The surface this nanobody covers is built around a few beta strands, flanked by helices and loops, where hydrophobic side chains lie among polar and charged ones. It belongs to a DUF5615 domain-containing protein from Hyphomicrobiales.

Target sequence: MNFLLDAGVPISVGRTLQEHNHSVIFYPEVLPEKATDLHVCETALRNDAILVAIDGDMRRIANRFGNNPRFDKLSLLHFGCNEALAAKRLTQAMALIEAEWAFKLEKASRRLWFEVTGQYFKTVR

Starting nanobody (VHH) sequence: QLQLVESGGGLVQAGGSMRLSCAASRNIDNYLVGWHRQAPGKQRELVAKIFMRTPYYADSVKGRFTISRDNTKNTVYLQMNSLKVEDTAVYYCAAKESSFSDAYWGQGTQVTVSS

Here is the predicted structure of the unmutated complex.
């Protein structure tokens, strides 16, 4: 899996994804640091990468694109929990995240859309 | 272990064109791949990089150089057009699989642009 991380995502989240043998790139390494949320979402979509966000604004923008036919294939992993817990919660969710990606690759779903909170996991297809 | 081998360098007249190749020993589809160069007495500098399908170029080469990849051959290319004497350098291919990984480096290929 290829993950494109918003700059605000904790380093521990990125390291956890790498430890599960995934490609992990923070978006400033491939886009200007001042790139808009729209540019980041477009880059993730173009490259069939999973956008990783913890910012509430990034989640809101990604939800808007979920209803637009051009961007209805955008994949998102969003953390709705305390940053200190995000890596632990990700470890607990990793098998489910990989299963949702397998559905996308098999075309059983159009995208991965996964939310990790302190209390539950949520997937939207 | 990943091995990278650059080829395609040599002597070319100013205004000419040249294509460099970076052949990888295994699949690099998910790697961030870049071309760097080092002129004599200068520090190594980024020329271009490609994140899957998204290229990035240094200002000094933008509009003249094109980075591309052929994943069926595990190869990344640098097409260099409108070459200038200041493009003379050893060109290195580098690849890394994440922001946290050290890059693998090739041995380099010499490009010499004569007036």
């Amino acid at each position: 899996m290829n993950f494109l991380l918003d700059a605000g995502v904790p380093i521990s989240v990125g390291r956890t994804l790498q430890e599960h043998n995934h490609s992990v790139i923070f978006y400033p390494e491939v886009l200007p640091e001042k790139a808009t949320d729209l540019h980041v979402c477009e880059t993730a979509l173009r490259n069939d990468a999973i956008l990783v966000a913890i910012d509430g604004d990034m989640r809101r923008i990604a939800n808007r694109f979920g209803n637009n036919p051009r961007f209805d294939k955008l994949s998102l992993l969003h953390f709705g929990c305390n940053e200190a817990l995000a890596a632990k919660r990700l470890t607990q969710a990793m098998a489910l995240i990989e299963a949702e990606w397998a559905f996308k690759l098999e075309k059983a779903s159009r995208r991965l859309w996964f939310e990790v909170t302190g209390q539950y996991f949520k997937t939207v297809r | 272990q990943l091995q990278l081998v650059e080829s395609g360098g040599g002597l070319v007249q100013a205004g000419g064109s040249m294509r460099l190749s970076c052949a990888a020993s295994r699949n690099i589809d998910n790697y961030l791949v870049g071309w760097h160069r080092q002129a004599p007495g200068k520090q190594r500098e980024l020329v271009a990089k490609i994140f899957m399908r998204t290229p990035y170029y240094a200002d000094s080469v933008k509009g003249r150089f094109t980075i591309s990849r052929d994943n069926t051959k595990n190869t990344v290319y640098l097409q260099m057009n409108s070459l200038k004497v200041e493009d003379t350098a050893v060109y290195y291919c580098a690849a890394k699989e994440s922001s946290f990984s050290d890059a693998y480096w090739g041995q380099g290929t010499q490009v010499t642009v004569s007036s």

All structures and binding effects described here were predicted by computation, and none was measured. Residues are numbered sequentially along each chain, not by an antibody scheme.

In the starting model, the binder's CDR3 ran along the target strand from Ser23 to Phe26 and reached the helix carrying Gln18. CDR2 lay against the target's Leu4, Val30 and Asn47, while CDR1 touched Asn2 and Ile25, among others. Each variant was made from, and compared with, the best design so far, called the parent.

The first mutation, F100I, changed a CDR3 phenylalanine that rested against the target's Ile11, Gly14, Arg15, Gln18, Val24 and Phe26. With F100I in place, the binder was predicted to underperform the parent by a wide margin. No reliable bound arrangement emerged. Isoleucine is hydrophobic but smaller and branched, and with the surrounding binder residues as they were, it may have filled the space between helix and strand poorly.

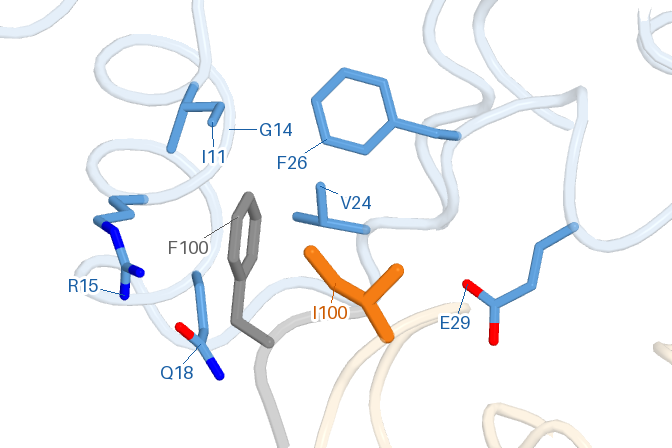
F100I overlaid on the parent's pose, with the old side chain gray, the new one orange, and target residues including Ile11, Arg15 and Phe26 blue. These views use one predicted model apiece and draw its polar contacts as dashes; a bond that most other predictions lack is treated as absent in the text.

N30D+R53E+F100L+S101E involved all three binder loops. Asn30 had hydrogen-bonded to the target's Asn2 and Ser23, the backbone of Arg53 to Asn47, and Ser101 to Gln18, beside the Phe100 site. Computed against the parent, the outcome was strongly negative for binding. The variant could not be placed with confidence. The added negative charge or the loss of the ring could have been responsible, but their effects cannot be separated here.

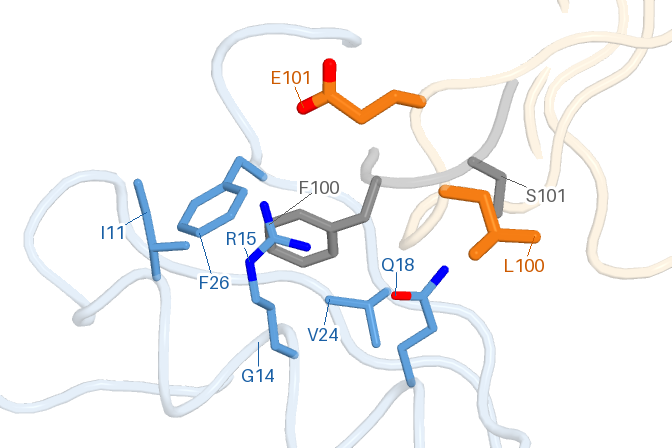
F100L and S101E overlaid on the parent's pose, near target Arg15, Gln18 and Phe26.

F100D put an aspartate in place of the same binder ring, between the target's Gly14 and Phe26. This variant was flagged as probably far looser than the parent. It had no dependable pose, plausibly because a short, charged side chain is costly to remove from water and offers little to a largely nonpolar hollow.

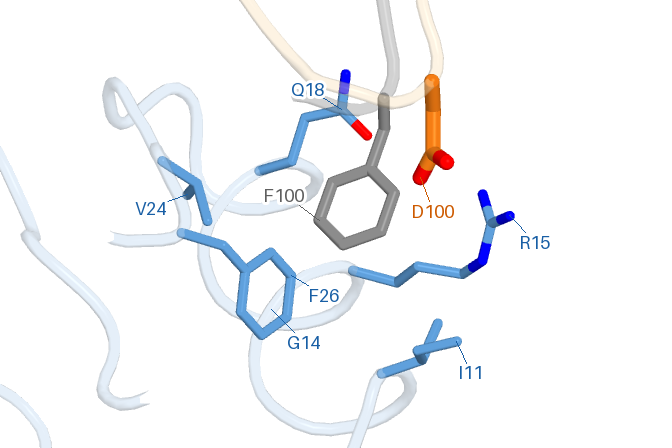
F100D overlaid on the parent's pose, among target Ile11, Gly14, Val24 and Phe26.

In CDR2, M52H replaced a methionine that lay against the target's Asn2 and Asn47. The computed reading was a probable large loss in affinity. New contacts could not be assigned. Although both target neighbors are polar, a rigid imidazole may have fitted between them less well than an aliphatic chain.

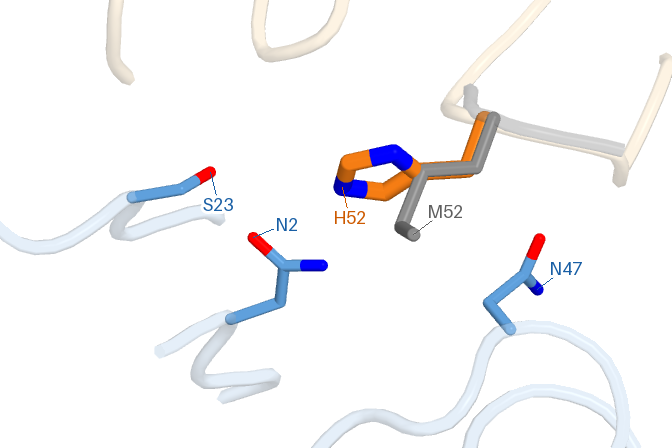
M52H with target Asn2, Ser23 and Asn47.

R53S shortened the next binder residue, whose backbone hydrogen-bonded to the target's Asn47. Predicted affinity for this variant went down, and its position on the target was uncertain. Serine can make the same backbone bond, so the arginine side chain probably contributed something else, such as charge or support for the loop.

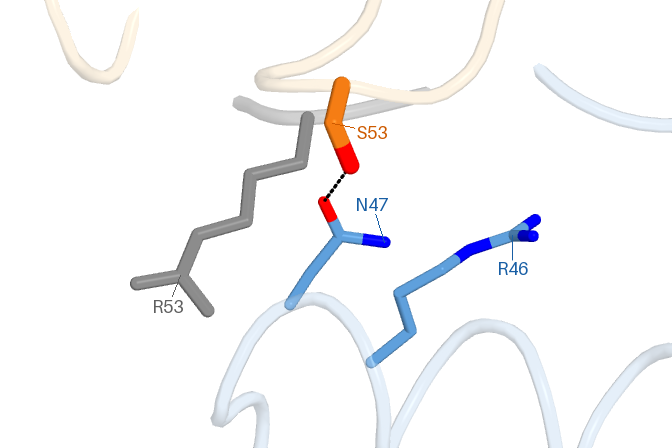
R53S beside target Arg46 and Asn47.

M52L+R53E+E97R+D102S combined changes in CDR2 and CDR3. The binder's Met52 and Arg53 both met the target's Asn47, Glu97 bonded through its backbone to the target's Ser23, and Asp102 had no lasting contact. The predicted consequence of this set was that binding worsened. Without a trustworthy complex, no single mutation could be blamed, and the starting design remained the parent.

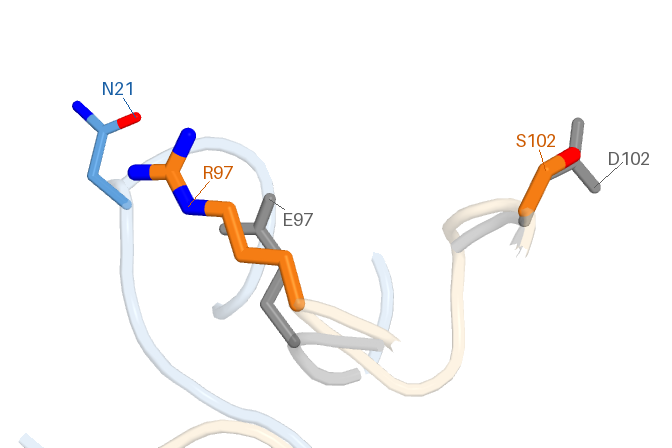
E97R and D102S overlaid on the parent's pose, with target Asn21.

M52L was then tried alone, exchanging the methionine beside the target's Asn2 and Asn47 for leucine. With M52L in place, the binder outperformed the parent in the prediction. Leu52 touched the same target residues, so the contacts do not explain the gain. Leucine is similar in size and less flexible, and may have given up less freedom on binding. M52L was carried forward.

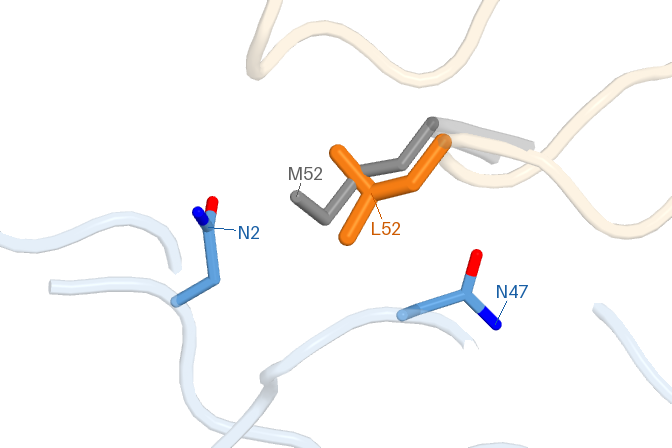
M52L with target Asn2 and Asn47.

R53E reversed a charge in this new parent, where the binder's Arg53 hydrogen-bonded to the backbone of the target's Arg46 and kept its own backbone bond to Asn47. The computed comparison with the parent came out heavily negative for binding, with no convincing pose. Like serine, glutamate could not replace arginine as a long hydrogen-bond donor. Its charge may also have been unwelcome near the carbonyls at the end of that target helix.

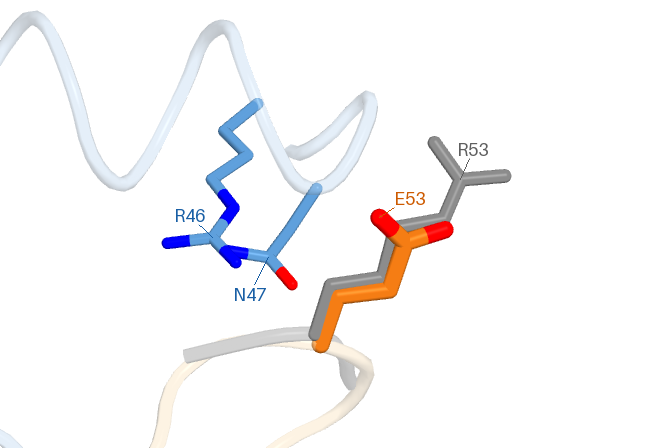
R53E beside target Arg46 and Asn47.

E97R made the opposite charge swap in CDR3, at the glutamate whose backbone bonded to the target's Ser23. The prediction marked it as probably much looser than the parent. The complex was not reliably modelled, and a backbone contact alone does not explain the loss. In this version of the binder, the swap may have disturbed how the loop sat.

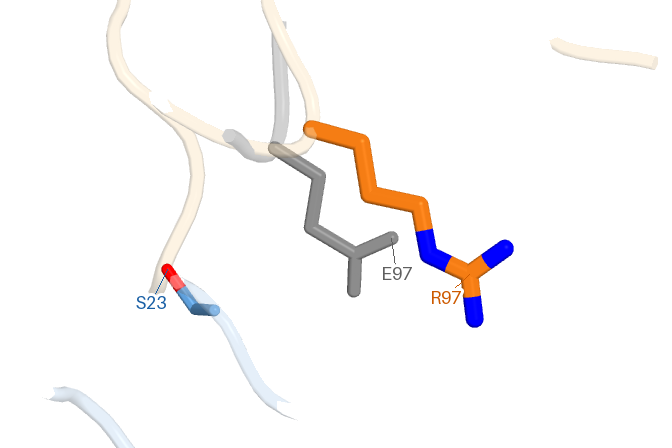
E97R overlaid on the parent's pose, with target Ser23.

K49F replaced the CDR2 lysine that hydrogen-bonded to the backbone of the target's Glu29. The model pointed to a probable steep loss in affinity. It gave no clear binding mode. A phenyl ring cannot donate that hydrogen bond, and its width may have been hard to accommodate where a slender lysine had been.

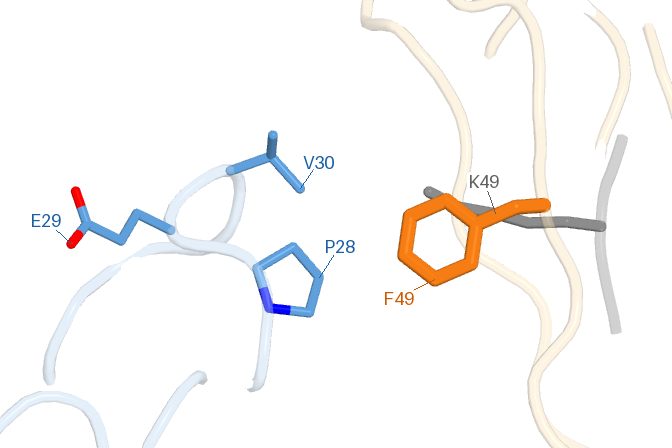
K49F near target Pro28, Glu29 and Val30.

K49Y exchanged the same lysine, with its bond to the target's Glu29, for a ring bearing a hydroxyl. Predicted affinity fell sharply. Tyr49 hydrogen-bonded to the target's Tyr27 and leaned on Val30 and His39, but the binder's Asn30 lost its backbone bond to Ser23, and Leu32 came away from Ile25 and Glu29. The ring apparently shifted the binder, so that new local contacts came at the expense of CDR1.

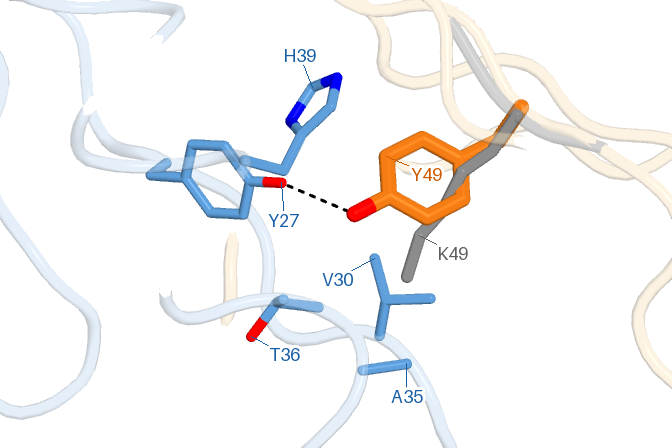
K49Y with the parent overlaid on the variant's pose, near target Tyr27, Val30 and His39.

S99R enlarged a closely held CDR3 residue. Ser99 paired backbone to backbone with the target's Val24, and hydrogen-bonded to Glu29 and the backbone of Phe26. For this mutation, the modelled consequence was much worse binding. No credible pose was found. Arginine might seem a natural partner for Glu29, but there was probably too little room where the loop met the strand.

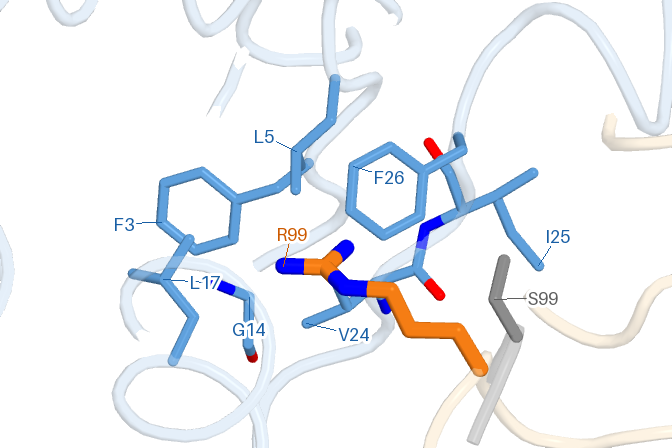
S99R overlaid on the parent's pose, with target Val24, Ile25 and Phe26.

S99N was a more modest change to the serine that linked the binder to the target's Val24, Phe26 and Glu29. With it in place, the binder was expected to fall far short of the parent. Again the pose was unresolved. Together with the arginine result, this suggests that polarity was not enough, and that serine's small size and hydroxyl position mattered.

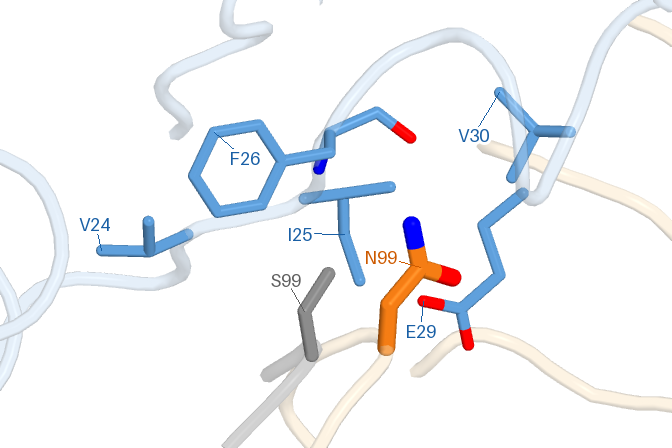
S99N overlaid on the parent's pose, with target Val24, Phe26 and Glu29.

Y56L changed a CDR2 tyrosine that, in the parent, rested on the target's loop residues Leu31 and Pro32. Computed against the parent, the outcome was strongly positive for binding. Leu56 kept those contacts and also reached the target's Val30. A compact aliphatic side chain probably nestled into this nonpolar patch better than a long, flat ring with a polar tip. The parent now carried M52L+Y56L.

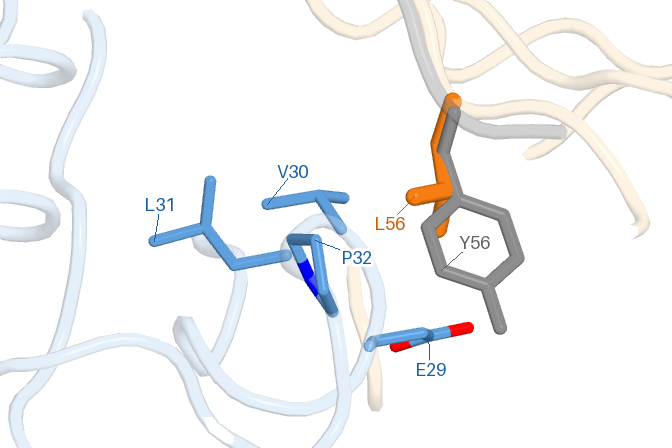
Y56L with target Val30, Leu31 and Pro32.

F100I was tried again on this parent, in which Phe100 touched the target's Gly14, Arg15, Gln18, Val24 and Phe26. It was flagged as probably binding far more loosely. Ile100 met only the target's Gly8, and hydrogen bonds were lost from the binder's Asn30, Glu97 and Ser98 to Asn2, Ser23 and Gln18, respectively. Isoleucine by itself seemed unable to keep CDR3 seated.

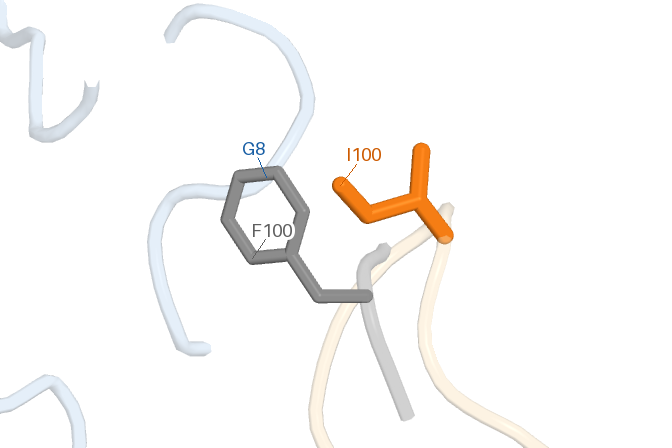
F100I with the parent overlaid on the variant's pose, beside target Gly8.

L32Q+K49R+T54V+S99L largely concerned the binder residues around the target's Glu29, which Leu32, Lys49 and Ser99 all contacted. Leu32 also covered the target's Ile25 and Val30, while Thr54 touched Thr43 and hydrogen-bonded to Asn47. The computed reading was a probable major loss in affinity, with no dependable complex. Enlarging Ser99 was a plausible cause, given the earlier variants, but the set also made a hydrophobic contact polar and removed the threonine hydroxyl.

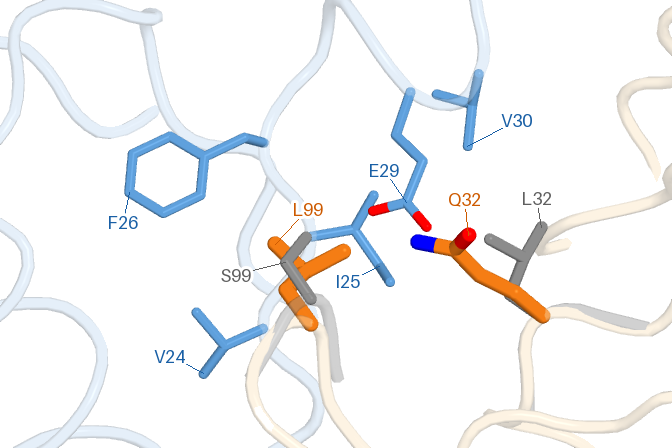
S99L and L32Q overlaid on the parent's pose, with target Ile25, Phe26, Glu29 and Val30.

S98Y placed a large ring at the CDR3 serine that hydrogen-bonded to the target's Gln18 and lay against Val24. Predicted affinity dropped a long way. The variant's contacts could not be established, but tyrosine carries its hydroxyl much farther from the backbone, so it probably both missed Gln18 and crowded the strand.

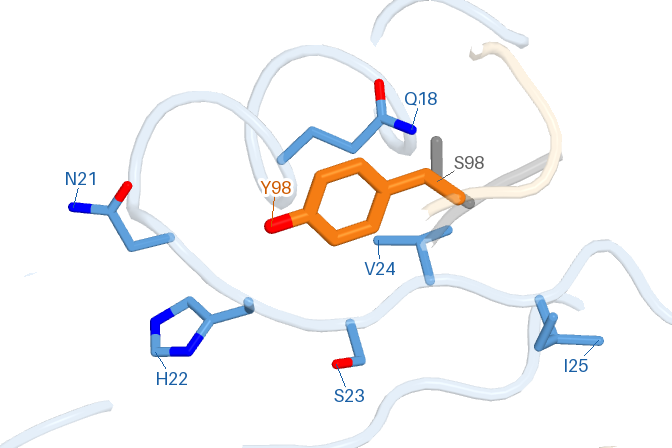
S98Y near target Gln18, Ser23 and Val24.

F51W+P55T+E97R+F100I altered CDR2 and CDR3 together. The binder's Phe51 had covered the target's Leu4, Ile25, Val30, Thr43 and Asn47, and Pro55 had made no persistent contact. Glu97 had its backbone bond to the target's Ser23, and Phe100 lay between helix and strand. The predicted consequence of this combination was that binding improved, and all four mutations were kept.

Trp51 lay against the target's Phe3, Leu4, Ile25 and Val30 and hydrogen-bonded to Ser23, while Thr55 still had no steady partner. Arg97 kept the backbone bond to Ser23, stretched along the target from Asn21 to Ser23, hydrogen-bonded to Asn21 and the backbone of His22, and paired its backbone with that of Val24. Ile100 now sat against the target's Ile11, Gly14, Arg15 and Phe26. Elsewhere, the binder's Asn30, Lys49 and Ser98 gained close contact with Ser23, Glu29 and Gln18, respectively, although Asn30 lost its bond to Asn2.

E97R and F100I had each been strongly unfavorable alone, so their predicted effects depended on their company. Perhaps the tryptophan adjusted how the binder sat, or the two CDR3 changes accommodated each other. No variant isolated the source of the gain.

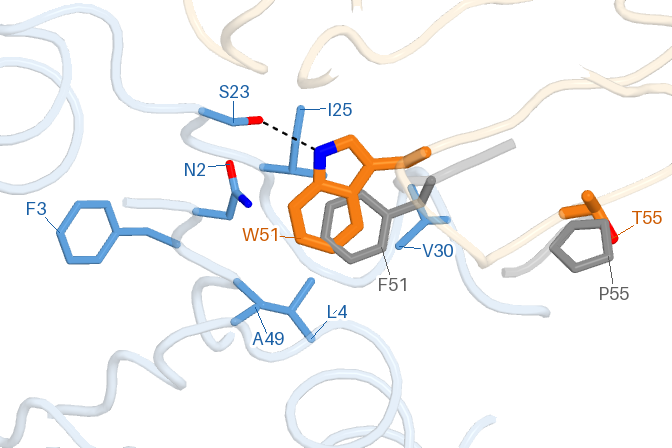
F51W and P55T with target Phe3, Leu4, Ser23, Ile25 and Val30.

The best design overall was therefore F51W+M52L+P55T+Y56L+E97R+F100I. It had a confidently modelled interface and was predicted to bind far better than the starting nanobody.

Final sequence: QLQLVESGGGLVQAGGSMRLSCAASRNIDNYLVGWHRQAPGKQRELVAKIWLRTTLYADSVKGRFTISRDNTKNTVYLQMNSLKVEDTAVYYCAAKRSSISDAYWGQGTQVTVSS

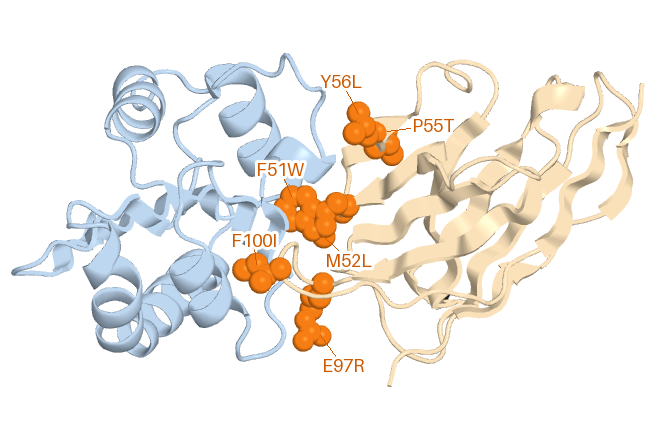
The whole final complex, with the target pale blue, the binder pale orange, and side chains that differ from the start shown as orange spheres.

Against this target, the predictions favor a CDR3 held close to the strand from Ser23 to Phe26. They favor serines at binder positions 98 and 99, which bond to the target's Gln18 and Glu29, and a hydrophobic side chain at 100 between helix and strand. Phenylalanine served there, whereas isoleucine at 100 and arginine at 97 were favored only together and alongside Trp51 and Thr55. The binder's Lys96 salt bridge to Glu29 and its Leu32 contact with Ile25 and Val30 were also retained, though neither was tested alone.

In CDR2, the predictions favor an aromatic residue at 51 over the target's Leu4, Ile25 and Val30, leucine at 52 beside Asn2 and Asn47, and leucine at 56 on the patch from Val30 to Pro32. The binder's Lys49 and Arg53 appear worth keeping for their polar contacts. The changes to avoid are aromatic rings at 49, histidine at 52, serine or glutamate at 53, larger side chains at 98 or 99, aspartate at 100, and E97R or F100I introduced alone.